# Shaping a nanobody interface against ParE

An arginine projects from a helix of the plasmid stabilization system protein ParE from Hyphomicrobiales, a positive charge in a site made mostly of acidic and hydrophobic side chains. That site is the target for the nanobody followed here. None of these binders has been made or assayed, and every structure and binding effect is a prediction.

Target sequence: MRVVFTAAALDDLDRILDHIAENFPTVAEPFRTRLTAVLARIGEWPQSAQHVADDPGVRLAPLIRYPYNVFYRVTADAVEILHIHHVARE

Starting nanobody: EVQLQESGGGLVQAGGSLRLSCAASGRSFSTYAMGWFRQAPGKEREFVAEIWRSGKTTYYADSVKGRFTISRDNAKNTVYLQMNSLKPEDTAVYYCAAMEIATDKYVYWGQGTQVTVSS

Structure prediction before any mutation:
């Protein structure tokens, strides 16, 4: 299933990637590699991640190794990435 | 989907400057990270420069750092490569490319523009 980003999710990613590039440049490439692997798994297995308790249409996939969560929903023809948030963010 | 068209190539003497443009048509130019690549005769295509969606983060090949500058104008759907202090070894066909964020891969490519630097 193809993976698409909302505008909000792209803005989240811009902030995260620019922050990493500026402050932790050696992490930038491994982070992008891990993110890509998680997104590929979500596209392959859209139903594999747990639901968010407050919004059952939304699923949460953790990045593991990095303190970020990917929030997504499954539509008729795509996996839609809604947000990418740091795990300490409520 | 995006379609890319490079322009601004040509013949220039060593030490000179040239500005390449890449016009994007189609949807959602602002959703792509953009890059420039080049290929000299008999060599593999090599990375030159990359600019992310925000325009804040850029990367350059070591061979061009300090001489080339990538920039983008999302309102005009255009990415630029300013090339200064050109050397004969910069001679190549230069390609503009767009990166699909979800896969971290350059998926859309222009047809290329020739840059020739004479000594």

Residues are numbered sequentially along each chain, without an antibody numbering scheme. The target's arginine is Arg32, and in the starting model it forms salt bridges with the binder's Glu50 and Asp104. In CDR2, Trp52 lies against target Leu17, Ala21 and Arg32, Arg53 pairs with target Asp14, and Ser54 and Thr57 hydrogen-bond to target Asp18. Thr31 in CDR1 touches target Leu10, while Ile101 and Ala102 in CDR3 meet Phe5 on a target strand.

Each candidate is built from the best design so far, called the working design, and compared with it.

## CDR3 and CDR1 beside the target's Phe5, Leu10 and Arg32

Candidate 1, A102Q+D104G, is predicted to bind far more weakly. Glycine cannot keep the salt bridge between Asp104 and target Arg32, and glutamine needs more room than the alanine beside target Phe5. The model finds no reliable placement for this binder, so there are no new contacts to read, and the blame cannot be divided between the swaps. The starting nanobody remains the working design.

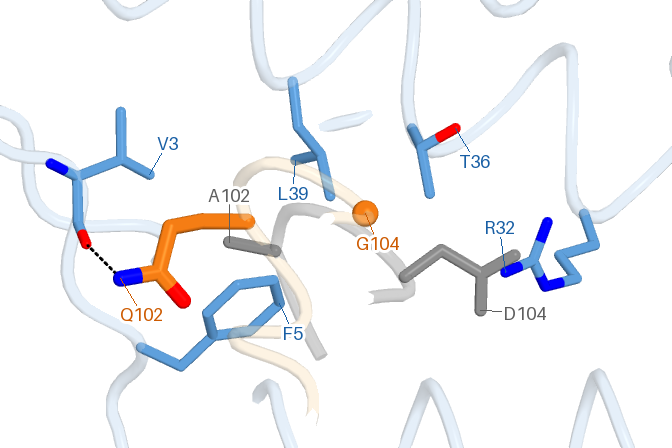
A102Q+D104G near target Val3, Phe5, Arg32, Thr36 and Leu39, with old side chains in gray, new ones in orange and target residues in blue. These views use one predicted model apiece and draw its polar contacts as dashes; only those that persist from model to model count as bonds in the text.

Candidate 2 carries D104S and scores below the working design. Serine gives up the salt bridge to target Arg32 and instead touches and hydrogen-bonds to target Thr36. Elsewhere, binder Arg53 gains a salt bridge to target Asp11, while binder Trp52 loses touch with target Ala21. The new polar contacts apparently do not repay the losses, so Asp104 stays.

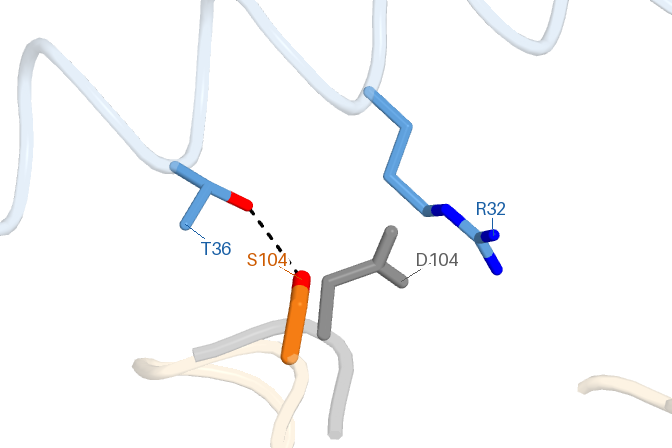
D104S with target Arg32 and Thr36.

With I101K, candidate 3 is expected to be a much weaker binder. Ile101 rests against the ring of target Phe5, whereas the lysine variant has no dependable bound arrangement. A charged group pays a price for leaving water, and this nonpolar patch probably offers little in return. The swap is dropped.

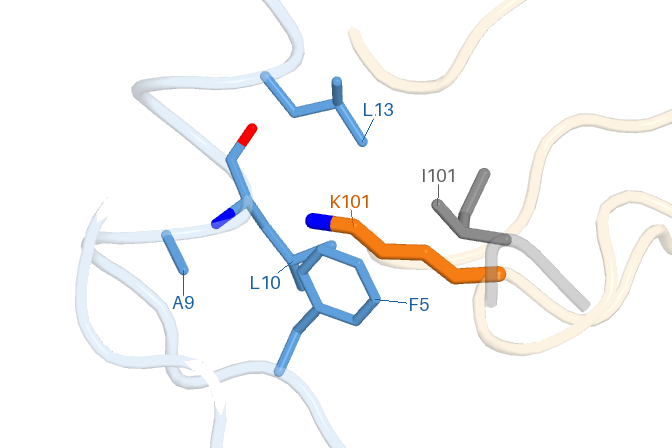
I101K laid onto the working design's pose, with target Phe5, Ala9, Leu10 and Leu13.

Candidate 4 brings T31D to CDR1 and scores about level with the working design. Aspartate touches target Leu10 as threonine does, and binder Arg53 picks up a salt bridge to target Asp11. An extra salt bridge in a model need not bring a net gain, since exposed charges already interact well with water. Thr31 is retained.

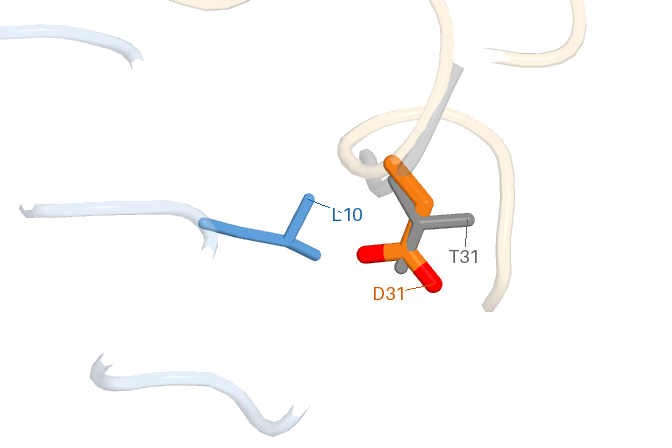
T31D beside target Leu10.

D104L, in candidate 5, is predicted to destabilize the complex. Leucine trades the salt bridge with target Arg32 for contact with target Phe5, and the binder shifts. Its Trp52 now reaches target Leu13, its Tyr59 meets target Ala28, and its Thr57 hydrogen-bonds to the backbone of target Leu17. In exchange, target Leu10 loses its contact with binder Thr31 and its backbone hydrogen bond with binder Arg53, and target Ala21 parts from Trp52. Leucine may bury too little surface to make up for the charge pair, and it is not kept.

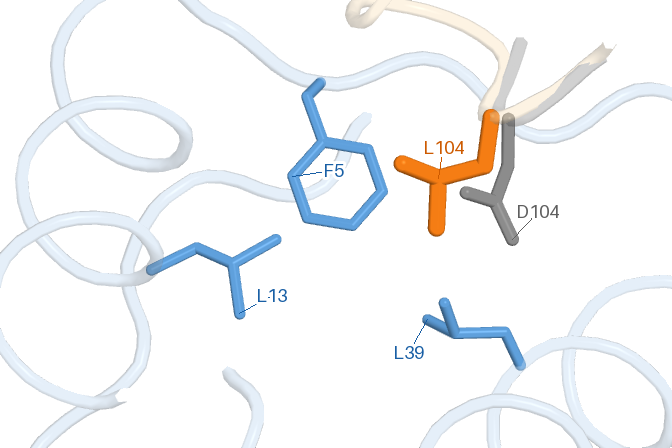
D104L with target Phe5, Leu13 and Leu39, the old binder laid onto the new pose.

## The target's helical face and neighbouring strand

Candidate 6 combines T31L+W52D and underperforms in silico by a wide margin. Thr31 originally touches target Leu10, and Trp52 spreads across target Leu17, Ala21 and Arg32, but the variant cannot be placed with confidence. Exchanging a broad ring for a small acid near an acidic helix is a plausible cause, although the leucine may contribute too. Neither swap is carried forward.

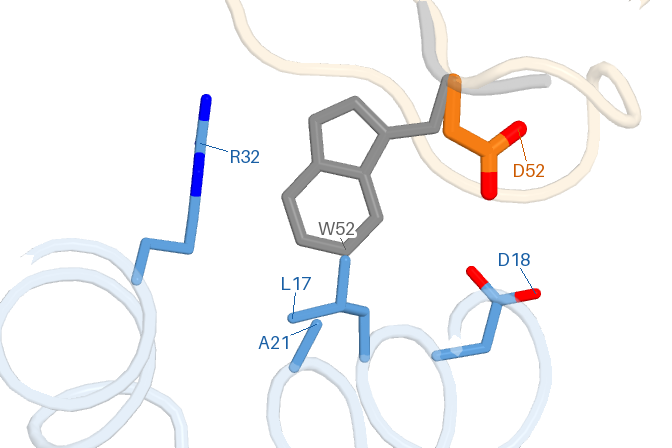
W52D laid onto the working design's pose, with target Leu17, Asp18, Ala21 and Arg32.

Candidate 7, D104Y, scores far below the working design. Tyrosine removes the charge that pairs with target Arg32, and no trustworthy pose emerges to show what the ring does instead. The contacts do not explain why it fares worse than serine or leucine. The working design is unchanged.

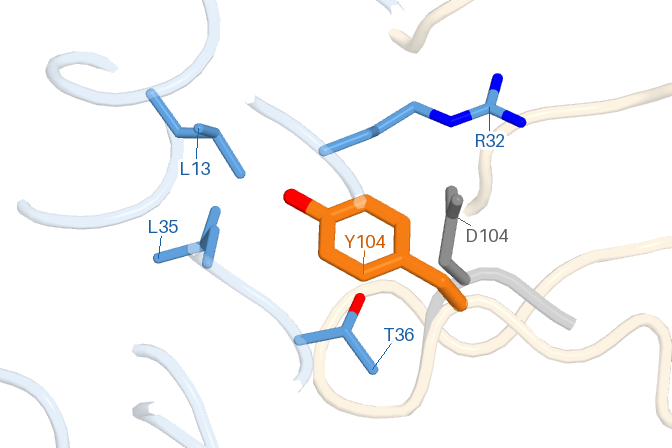
D104Y among target Leu13, Arg32, Leu35 and Thr36.

The pair R53Y+T103L in candidate 8 is predicted to bind much more weakly. Arg53 forms a salt bridge with target Asp14 and lies along target Leu10, hydrogen-bonding to its backbone, while Thr103 only grazes target Thr36. The variant's position is uncertain. Arg53 has more to lose, which makes its replacement the likelier cause, but a paired swap cannot establish that. Both are discarded.

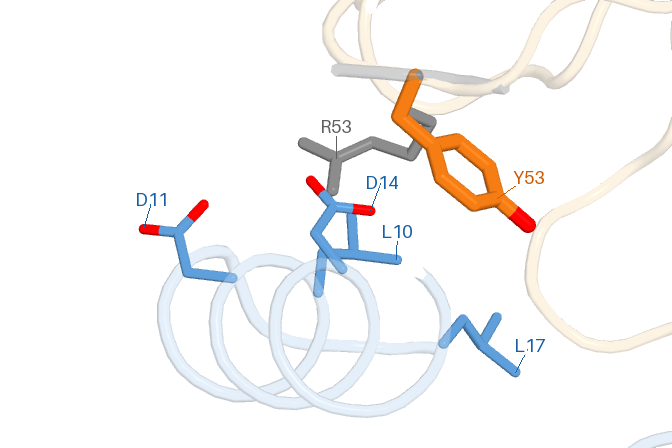
R53Y laid onto the working design's pose, with target Leu10, Asp11, Asp14 and Leu17.

Candidate 9 introduces I101R and is predicted to destabilize the complex severely. As with lysine, a long cation replaces the hydrophobic side chain at target Phe5, and the model settles on no convincing complex. Together, these results suggest that length, positive charge or both are unwelcome here. Arginine is set aside.

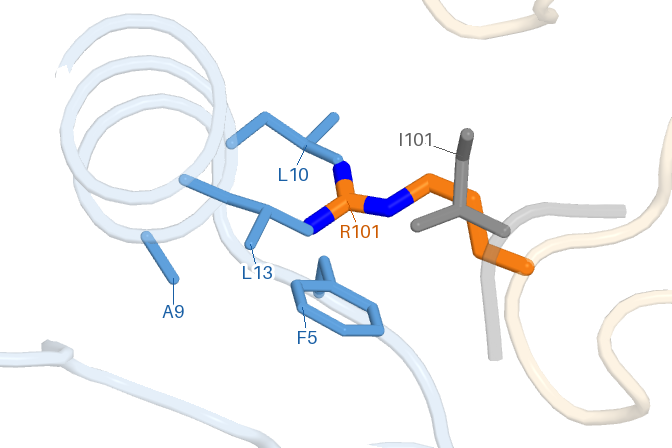
I101R laid onto the working design's pose, with target Phe5, Ala9, Leu10 and Leu13.

With M99E+A102W, candidate 10 is expected to be a far weaker binder. Met99 only brushes target Arg32, and Ala102 sits against target Phe5. An acid near an arginine and a ring near a phenylalanine look attractive on paper, yet no reliable pose results. The tryptophan may crowd the strand, or the glutamate may disturb the loop, and these possibilities cannot be separated. Neither swap is adopted.

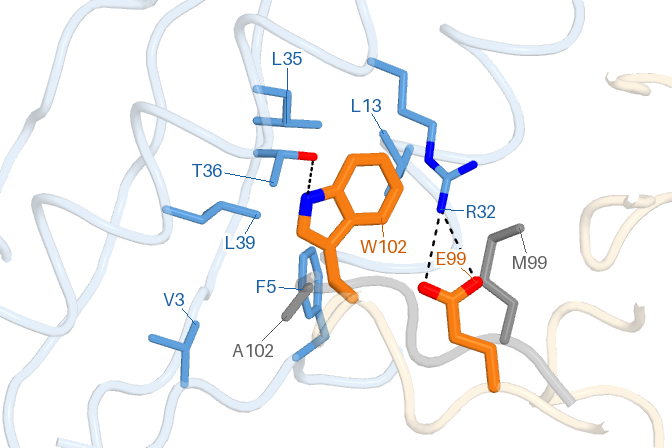
M99E+A102W with target Val3, Phe5, Leu13, Arg32, Leu35, Thr36 and Leu39.

Candidate 11, A102Q+D104W, is predicted to bind more tightly. Trp104 forfeits the salt bridge but settles among target Phe5, Leu13, Arg32, Leu35, Thr36 and Leu39, with a hydrogen bond to Thr36. Where Ala102 simply touches target Phe5, Gln102 makes a backbone-to-backbone hydrogen bond with it and leans on target Leu10. The binder also shifts. Its Trp52 leaves target Ala21 and Arg32, meeting Leu13 and hydrogen-bonding to Asp14. Binder Thr57 bonds to the backbone of target Leu17, and binder Thr31 lets go of Leu10.

Tryptophan's broad ring system may fill this largely hydrophobic hollow in a way that glycine, serine, leucine and tyrosine cannot. Candidate 1 differs only in having glycine at 104, so tryptophan matters when Gln102 is present, but whether it would help alone is unknown. Both swaps enter the working design.

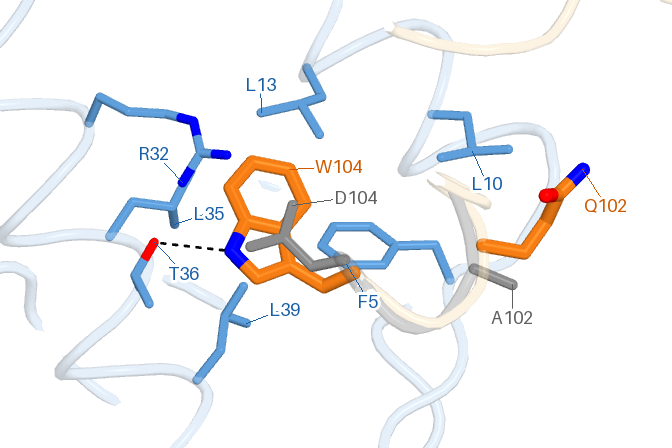
A102Q+D104W with target Phe5, Leu10, Leu13, Arg32, Leu35, Thr36 and Leu39, the old binder laid onto the new pose.

## Along the target helix from Leu10 to Glu22

Candidate 12 carries K56F and outperforms the working design in silico. Lys56 touches target Asp18 without forming a salt bridge, whereas phenylalanine covers target Asp18, Ala21 and Glu22. A close approach between the like charges of binder Asp62 and target Glu29 also disappears. Even an acidic helix exposes nonpolar carbon, and the ring probably benefits from lying over the alanine and the stems of the acids. Phe56 is carried forward.

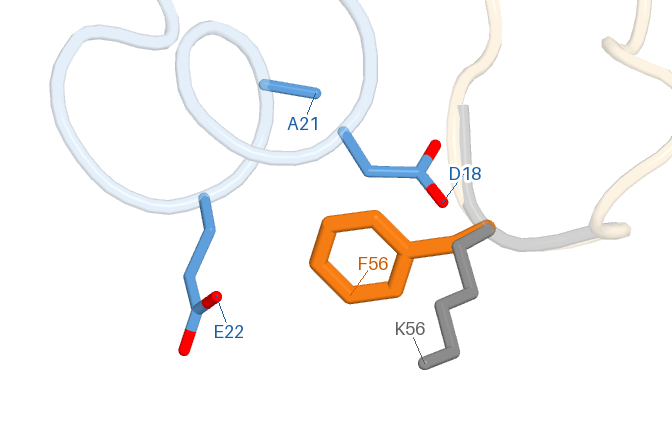
K56F with target Asp18, Ala21 and Glu22.

R53N, in candidate 13, is predicted to bind far more weakly. In the working design Arg53 still pairs with target Asp14, and with the shorter, neutral asparagine the binder has no well-defined position. This single swap isolates the arginine's importance, most likely as a partner for that acid. Arg53 stays.

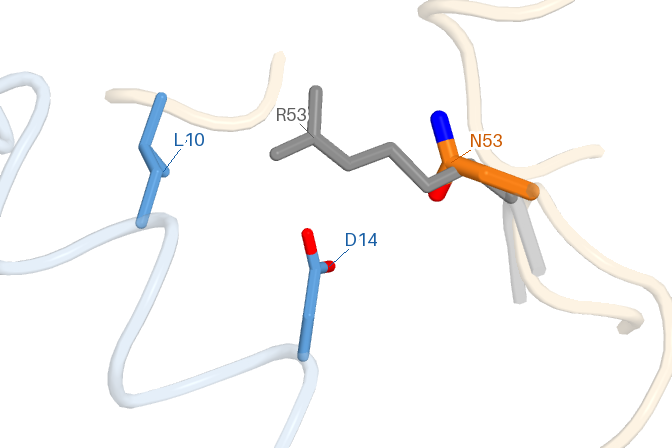
R53N laid onto the working design's pose, with target Leu10 and Asp14.

Candidate 14 introduces I101V and is expected to be a stronger binder. In the current pose Ile101 rests on target Leu10. Valine keeps that contact with one carbon fewer, and binder Arg53 now lies against Leu10 as well. A compact nonpolar side chain may let the loops seat more closely, which would fit the poor showing of lysine and arginine in the earlier pose. Val101 joins the working design.

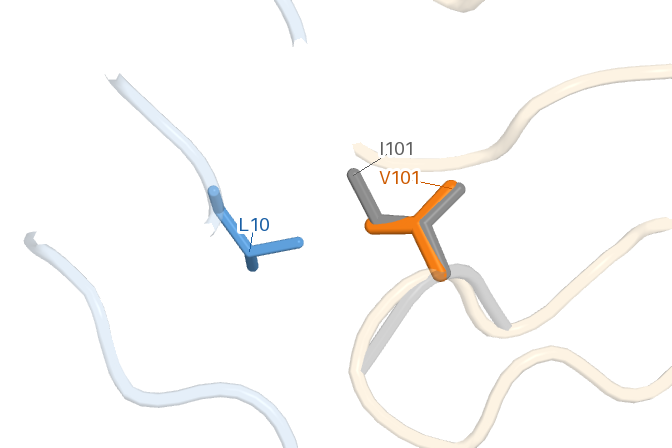
I101V beside target Leu10.

With F56E, candidate 15 scores far below the working design. The ring's coverage of target Asp18, Ala21 and Glu22 gives way to a negative charge close to Asp18, and binder Asp62 again approaches target Glu29. Binder Arg53 also stops resting on target Leu10, as does Trp104 on target Thr36. Repulsion and lost surface probably act together, consistent with both lysine and phenylalanine being better suited here. Phe56 is retained.

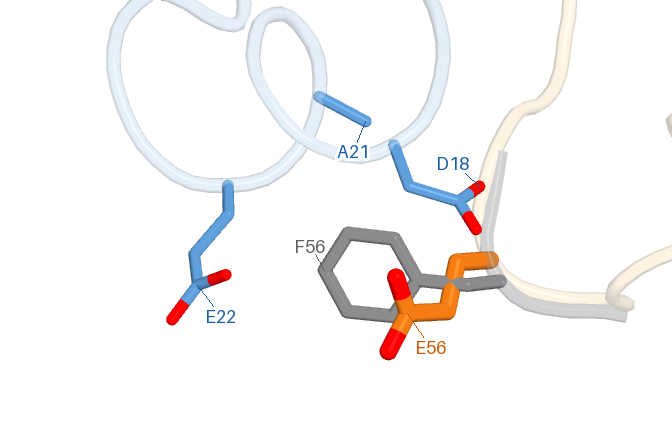
F56E with target Asp18, Ala21 and Glu22.

## CDR2 against the target's Ala28, Glu29 and Arg32

Candidate 16 combines Y59R+T103S and is predicted to destabilize the complex greatly. Tyr59 lies across target Ala28, Glu29 and Arg32. Arginine still reaches Glu29 and Arg32, but it loses Ala28 and brings its positive charge close to that of Arg32. Binder Phe56 also comes away from target Asp18, Ala21 and Glu22. Position 103 only skims target Val3 with either side chain, so the contacts point toward position 59 without proving it responsible. Neither swap is kept.

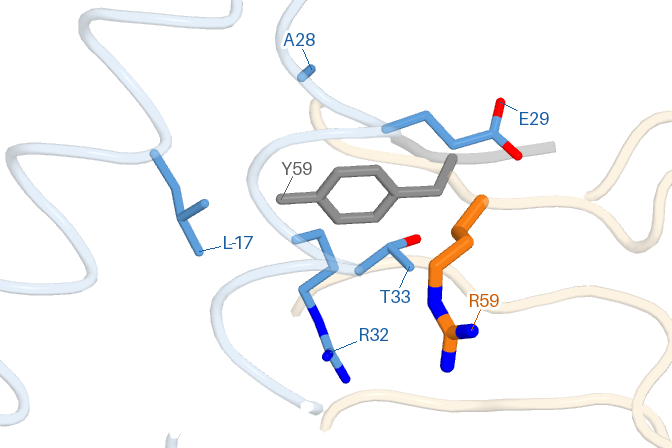
Y59R with target Leu17, Ala28, Glu29, Arg32 and Thr33.

Candidate 17, Y59H, underperforms heavily in silico. Histidine is aromatic but smaller and more polar than tyrosine, and it may be unable to cover target Ala28, Glu29 and Arg32 in the same way. The variant's placement is too uncertain to confirm this. Tyr59 remains.

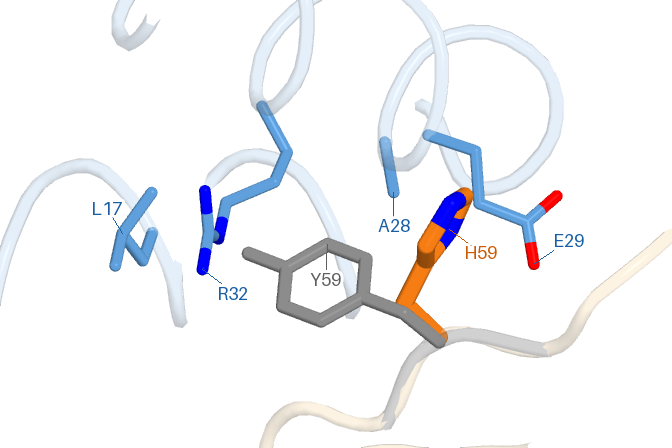
Y59H laid onto the working design's pose, with target Leu17, Ala28, Glu29 and Arg32.

## The whole interface

The best design overall carries K56F+I101V+A102Q+D104W and is predicted to bind far more tightly than the starting nanobody, with a confidently modelled interface.

Final nanobody: EVQLQESGGGLVQAGGSLRLSCAASGRSFSTYAMGWFRQAPGKEREFVAEIWRSGFTTYYADSVKGRFTISRDNAKNTVYLQMNSLKPEDTAVYYCAAMEVQTWKYVYWGQGTQVTVSS

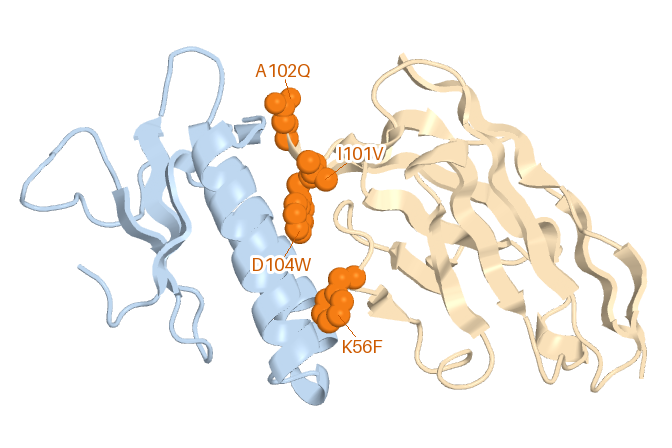
The final complex, with the target in pale blue, the binder in pale orange and the side chains changed by K56F+I101V+A102Q+D104W as orange spheres.

In CDR3, the predictions favor tryptophan at 104 together with glutamine at 102. The ring occupies the hollow lined by target Phe5, Leu13, Leu35 and Leu39 and hydrogen-bonds to Thr36, while the backbone at 102 pairs with the target strand. Position 101 does best with a compact hydrophobic side chain, valine, against target Leu10.

In CDR2, they favor arginine at 53 opposite target Asp14, phenylalanine at 56 over target Ala21 and its acidic neighbours, and tyrosine at 59 across target Ala28, Glu29 and Arg32. Binder Trp52 covers target Leu13 and Leu17, though it is never swapped alone. Further polar contacts appear in the model but are not probed by any swap: binder Glu50 with target Arg32, binder Ser54 and Thr57 with target Asp18, and the framework's Lys65 and Tyr60 backbone with target Glu29.

The predictions disfavor long cations at binder position 101, an acid at 56, loss of the arginine at 53, and histidine or probably arginine at 59. They also disfavor giving up the salt bridge at 104 for little in return. That trade comes out ahead only in the design that gains extensive hydrophobic contact and new hydrogen bonds in its place.